The target is human Rho guanine nucleotide exchange factor 4, specifically its PH domain.

Target sequence: ELIYSGELTRVTQPQAKSQQRMFFLFDHQLIYCKKDLLRRDVLYYKGRLDMDGLEVVDLEDGKDRDLHVSIKNAFRLHRGATGDSHLLCTRKPEQKQRWLKAFARERE

Starting minibinder sequence: NRRRRNNRLDETINGVPAVTVTIIQEVEDAKGKKRNVTLQRTMLKKKASKAVKIRALADLLLALIAQVEAEQAAEAQ

All structures and binding outcomes here are computed predictions, and none has been measured in the lab.

## Q25R/A51E/R55A

What does Q25R/A51E/R55A do to the starting binder? Predicted affinity is much higher, and this mutant becomes the working design. On the binder's first strand, R25 lies against target Y45, as glutamine did. On its second helix, position 51 stays out of contact, while A55 gives up a faint touch with target E1 and L2. These contacts don't explain so large a gain.

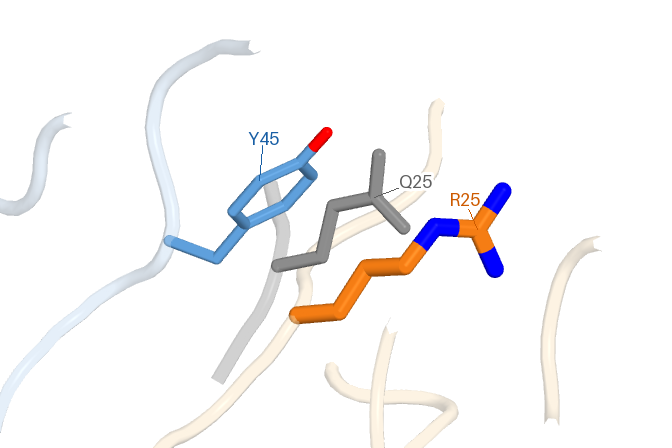
Q25R beside target Y45, with the old side chain gray, the new one orange and the target blue. The close-ups each come from a single predicted structure, whose polar contacts are dashed; only those that persist from model to model count as bonds in the text.

## I24K/L57M/L64G

How does I24K/L57M/L64G fare? It is predicted to stabilize the complex, and all three substitutions are kept. K24 preserves the strand's backbone hydrogen bonds to target L43 and Y45 and still rests on V42 and Y44. On the helix, M57 covers target F24 and L43 as leucine did, while G64 loses its contact with Y45. Binder N36 newly meets target Y44, but no single substitution can take the credit.

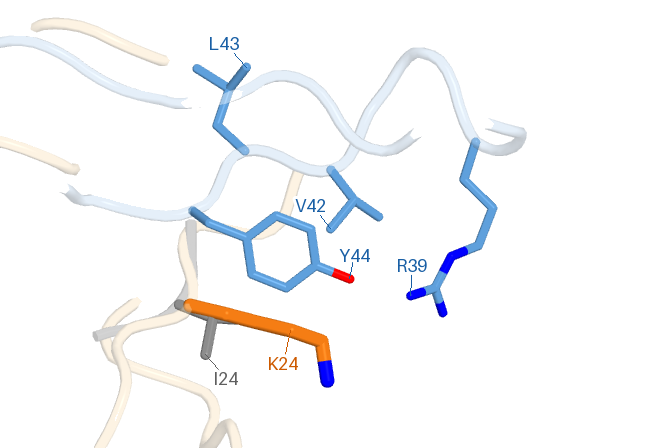
I24K among target R39, V42, L43 and Y44.

## K24S/K53N/L61Y

What about K24S/K53N/L61Y? Predicted affinity is far lower, and the binder can no longer be placed reliably. In the working design, binder K53 sits near target R40, and L61 nestles among target F24, I31, C33 and Y45. A larger, hydroxyl-bearing tyrosine may suit that greasy patch poorly, though serine on the strand could also contribute.

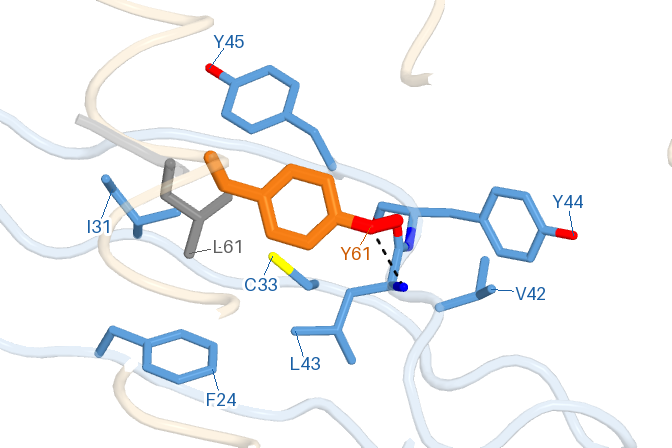
L61Y with target residues including F24, I31, C33 and Y45.

## K24L/K53R/I54N

Does K24L/K53R/I54N change the picture? It lowers predicted affinity. L24 keeps the strand's contacts, and R53 only grazes target R40. Helix residue I54 had leaned on target M22, whereas asparagine merely brushes that area, and binder I23 loses target L43. Weaker hydrophobic packing is a plausible cause.

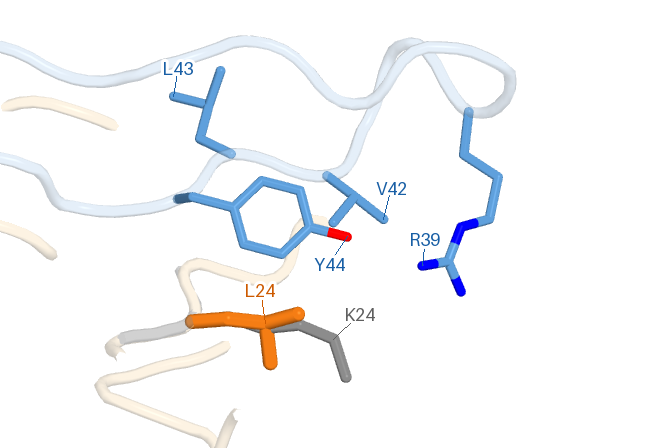
K24L beside target R39, V42, L43 and Y44.

## A58Y/I65D/E69Y

What happens when the helix takes A58Y/I65D/E69Y? The mutant is predicted to destabilize the complex greatly. Y58 keeps target F26, trades L2 for I31 and hydrogen-bonds to Q29. D65 forms a salt bridge with target R48 but abandons isoleucine's contacts with I31 and Y45, while Y69 makes no lasting contact. Binder L61 also loses target F24 and C33, so the new polar bonds seem not to repay the lost packing.

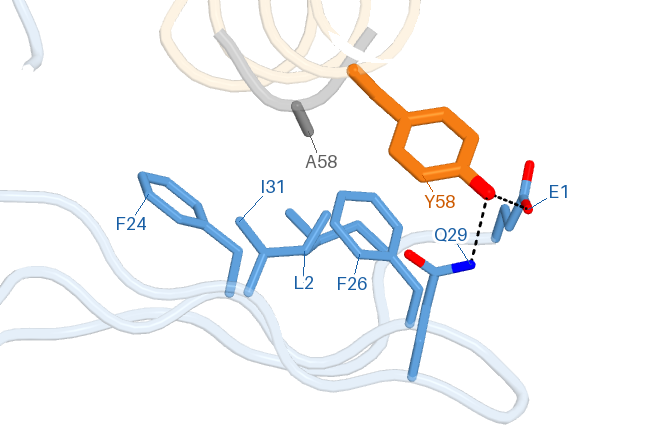
A58Y with target L2, F26, Q29, I31 and their neighbors.

## V21F/R25H/L62Y

How do the rings of V21F/R25H/L62Y sit? Predicted affinity falls. F21 engages target D41 more fully than valine did, H25 stays on Y45, and Y62 keeps F26 while adding a hydrogen bond to Q29. Among other shifts, binder K24 slips off target V42. Losing that contact or the arginine could matter, but the effects can't be separated.

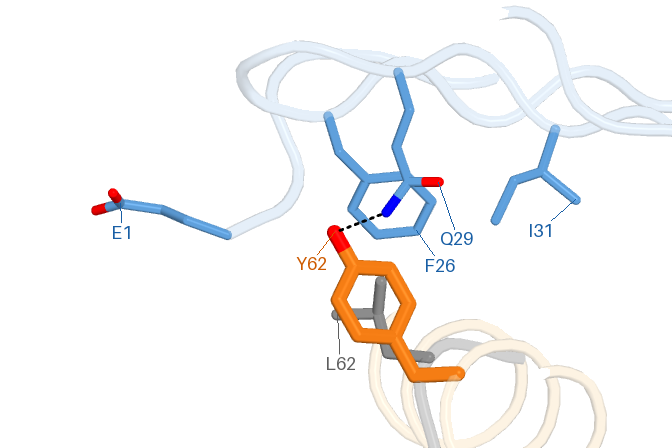
L62Y near target E1, F26, Q29 and I31.

## A58W

What does A58W do on its own? Predicted affinity drops sharply. Alanine's methyl group tucks against target L2 and F26, and tryptophan keeps both while reaching E1. Elsewhere, binder N36 leaves target Y44, and binder T22 and K53 gain contacts. The likely reading is that the helix lies too close to the target here to take a bulky ring comfortably.

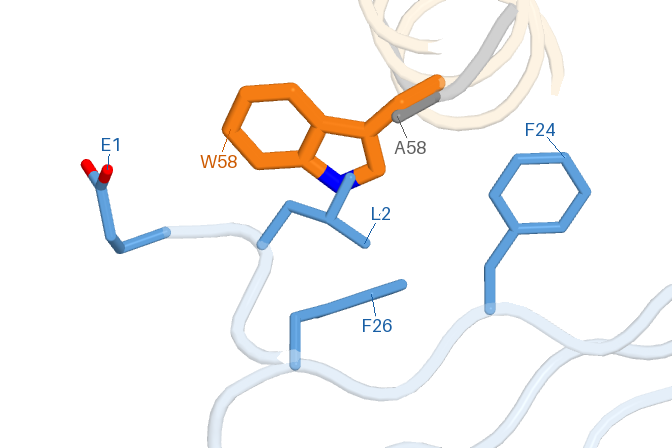
A58W against target E1, L2, F24 and F26.

## K53G/L61N/I65A

Where does K53G/L61N/I65A lead? It is predicted to destabilize the complex severely, and the binder shifts position. L61 and I65 had covered the hydrophobic surface around target I31 and Y45. Now N61 only skims target R48, A65 holds nothing, and G53 drifts toward target F24, F26 and I31. The helix has probably lost its anchors.

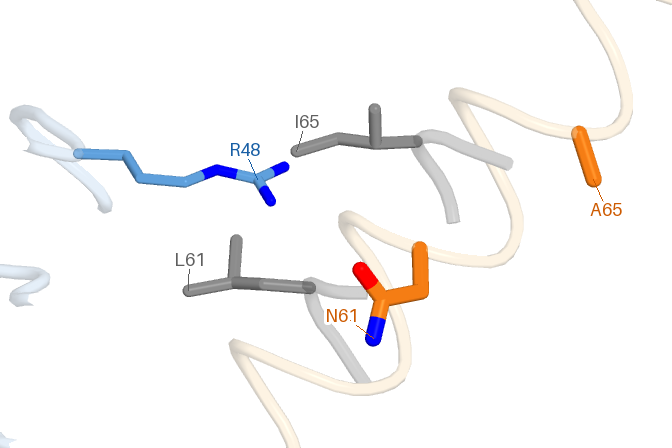
L61N and I65A near target R48, with the old binder laid onto the new pose.

## T20I

Does T20I make a difference? Predicted affinity is essentially unchanged, so threonine stays. Either side chain at this strand position makes only glancing contact with target D41, which presumably leaves isoleucine little to bury itself against.

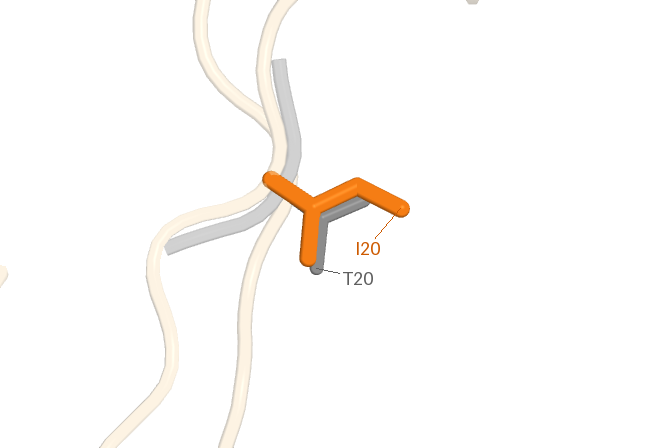
T20I, with no target residue close enough to draw.

## K47E

What comes of reversing a loop charge with K47E? Predicted affinity is higher, and E47 joins the working design. Neither residue makes steady contact with the target, so the effect looks indirect. Binder V21 and K53 now settle against target D41, the lysine forming a salt bridge, and binder T22 meets target V42, though N36 leaves Y44. Less positive charge may ease the approach to the target loop carrying R39 and R40.

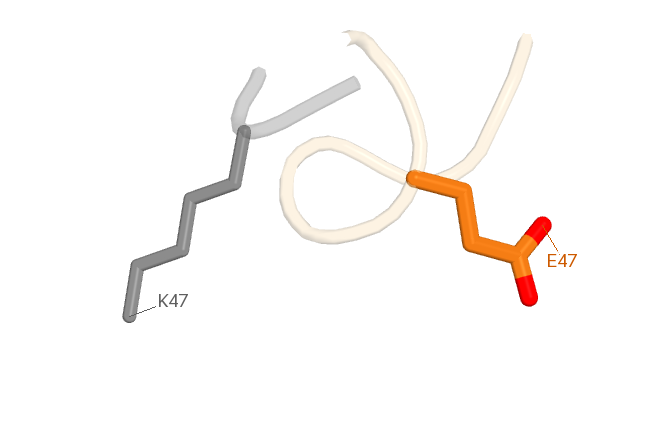
K47E, with the old binder laid onto the new pose and no target residue near enough to draw.

## T20I/K24I/R25D

How does the strand respond to T20I/K24I/R25D? Predicted affinity holds about level, and the working design stays. I24 retains the backbone pairing and removes a positive charge near target R39, D25 still lies on Y45, and I20 remains peripheral. Binder E26 gains target Y44 while V21 loses D41. Arginine at 25 appears dispensable, at least in this combination.

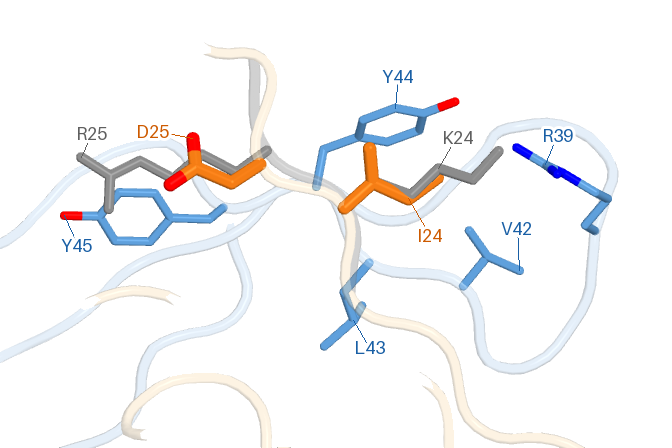
K24I and R25D alongside target R39 and V42 through Y45.

## V19T/K24I/A63K

And V19T/K24I/A63K? This mutant is predicted to destabilize the complex. T19 gains a hydrogen bond to target D41, I24 keeps the strand paired, and position 63 remains out of contact. However, binder T22, K53 and I54 lose their packing with target V42, D41 and M22, respectively, which may outweigh the new bond.

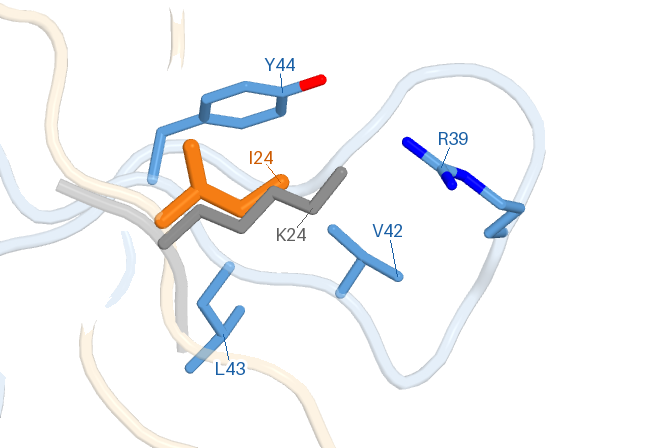
K24I next to target R39, V42, L43 and Y44.

## R25A

What follows from shortening a strand side chain with R25A? Predicted affinity is lower. Alanine still touches target Y45, but probably covers less of the ring than arginine's long chain can. The helix contacts also adjust, with binder A58 gaining target F24 and I54 losing M22.

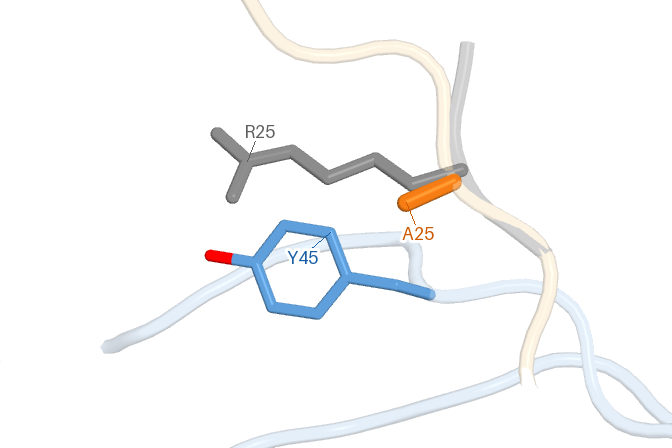
R25A beside target Y45.

## K24I

What does K24I contribute alone? It leaves predicted affinity about the same and is not kept. Both side chains rest on target V42 and Y44, with the same backbone bonds to L43 and Y45. Removing the charge near target R39 brings no evident benefit. This also suggests that V19T/K24I/A63K suffered from its other substitutions, or from the combination.

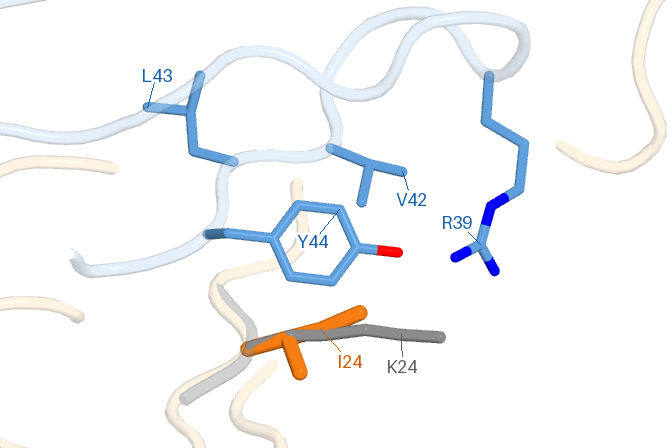
K24I with target R39, V42, L43 and Y44.

## V21I/A58L/I65E

How does V21I/A58L/I65E compare? Its predicted affinity is much lower. I21 stays on target D41, but L58 keeps only F26, losing L2. E65 hydrogen-bonds to target Y45 and pairs with the charge of R48, yet gives up I31. As with aspartate, a salt bridge from position 65 fails to rescue a mutant that also enlarges position 58.

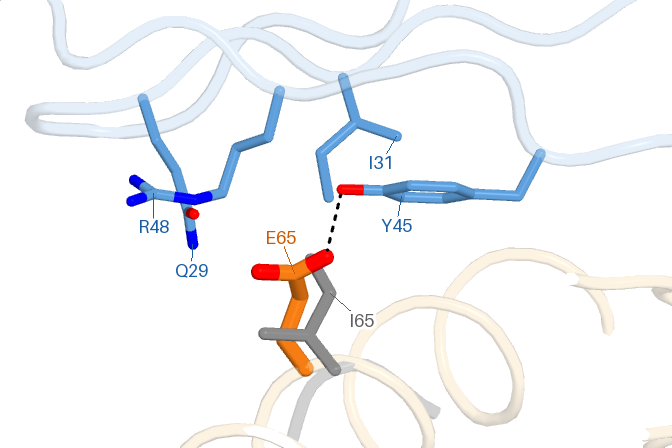
I65E among target Q29, I31, Y45 and R48.

## R25W

What if R25W sets one aromatic ring beside another? The substitution is predicted to destabilize the complex. Tryptophan takes over arginine's contact with target Y45, but binder L61 loses touch with that same tyrosine. The rigid ring may disturb how strand and helix share it.

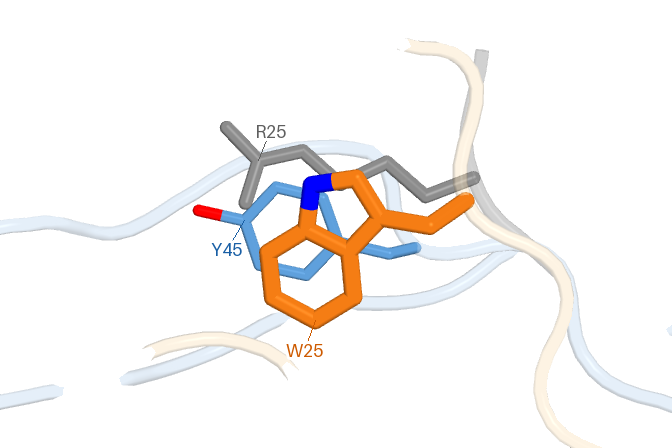
R25W against target Y45.

## L62I

Does the change of branching in L62I matter? Predicted affinity hardly moves, and leucine is retained. Both residues reach from the helix to target F26, which seems to accept either hydrophobic shape.

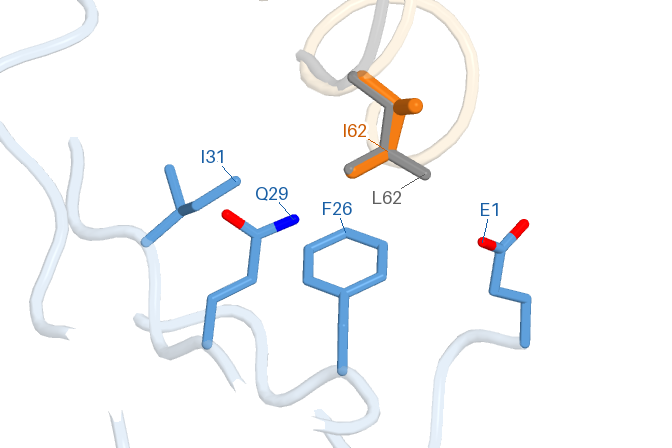
L62I near target E1, F26, Q29 and I31.

## R25V/A58R/I65V

What is the effect of R25V/A58R/I65V? Predicted affinity falls steeply. V25 still meets target Y45 and R58 still meets L2 and F26, but the shorter V65 no longer reaches I31. Binder V21, I54 and M57 also lose contacts. Crowding at 58 would fit the A58W result, although the valines may share the blame.

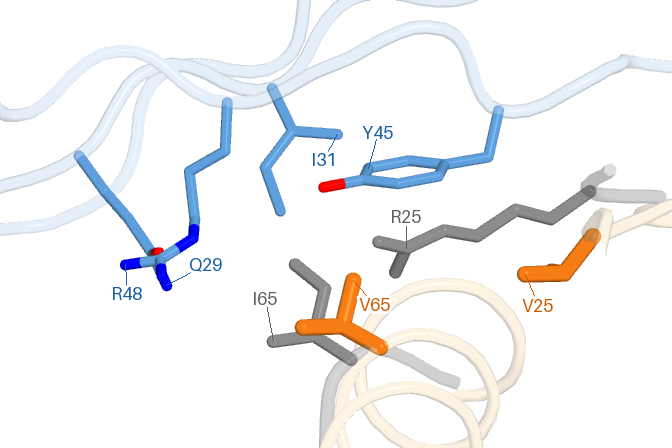
I65V and R25V with target Q29, I31, Y45 and R48.

## K24T/D59Q/A76E

How does K24T/D59Q/A76E turn out? It is predicted to destabilize the complex strongly, and the binder moves. Helix positions 59 and 76 have no steady contact before or after, while T24 loses lysine's packing and backbone bonds. Binder T20 replaces T22 in pairing with target D41, suggesting a strand that has slipped out of register. The contacts don't reveal which substitution triggers this.

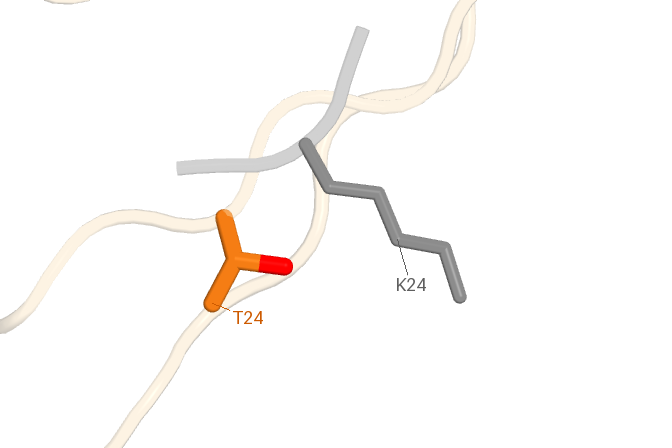
K24T, with the old binder laid onto the new pose and no target residue within drawing range.

## What the target wants

The best design carries I24K/Q25R/K47E/A51E/R55A/L57M/L64G. Its predicted affinity is far higher than the starting binder's, and its interface is modelled with confidence.

Final sequence: NRRRRNNRLDETINGVPAVTVTIKREVEDAKGKKRNVTLQRTMLKKEASKEVKIAAMADLLLAGIAQVEAEQAAEAQ

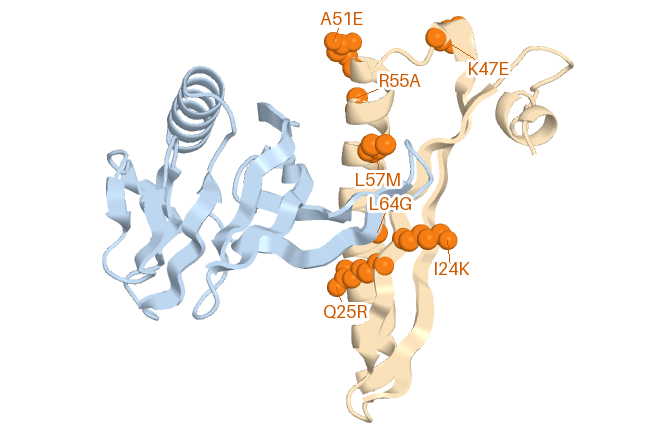
The whole final complex, with the target pale blue, the binder pale orange and side chains that differ from the start as orange spheres.

The predictions favor a binder that pairs a strand with the target's sheet and lays a helix across its hydrophobic face. Binder positions 22 and 24 supply backbone hydrogen bonds to target D41, L43 and Y45. Lysine and isoleucine serve equally at 24, whereas serine and threonine appear only in mutants that lose the pose. At 25, arginine suits target Y45 better than alanine or tryptophan does.

On the helix, the predictions favor a small alanine at 58 against target L2 and F26, surrounded by hydrophobic side chains. Binder I54 meets target M22, M57 covers F24 and L43, L61 and I65 share I31 and Y45, and leucine or isoleucine at 62 meets F26. Away from the interface, glutamate is preferred to lysine at binder position 47.

The changes to avoid are bulk at 58 and, on the less direct evidence of combined substitutions, polar or shorter side chains at 61 and 65. In these models, an added hydrogen bond or salt bridge does not make up for lost hydrophobic packing.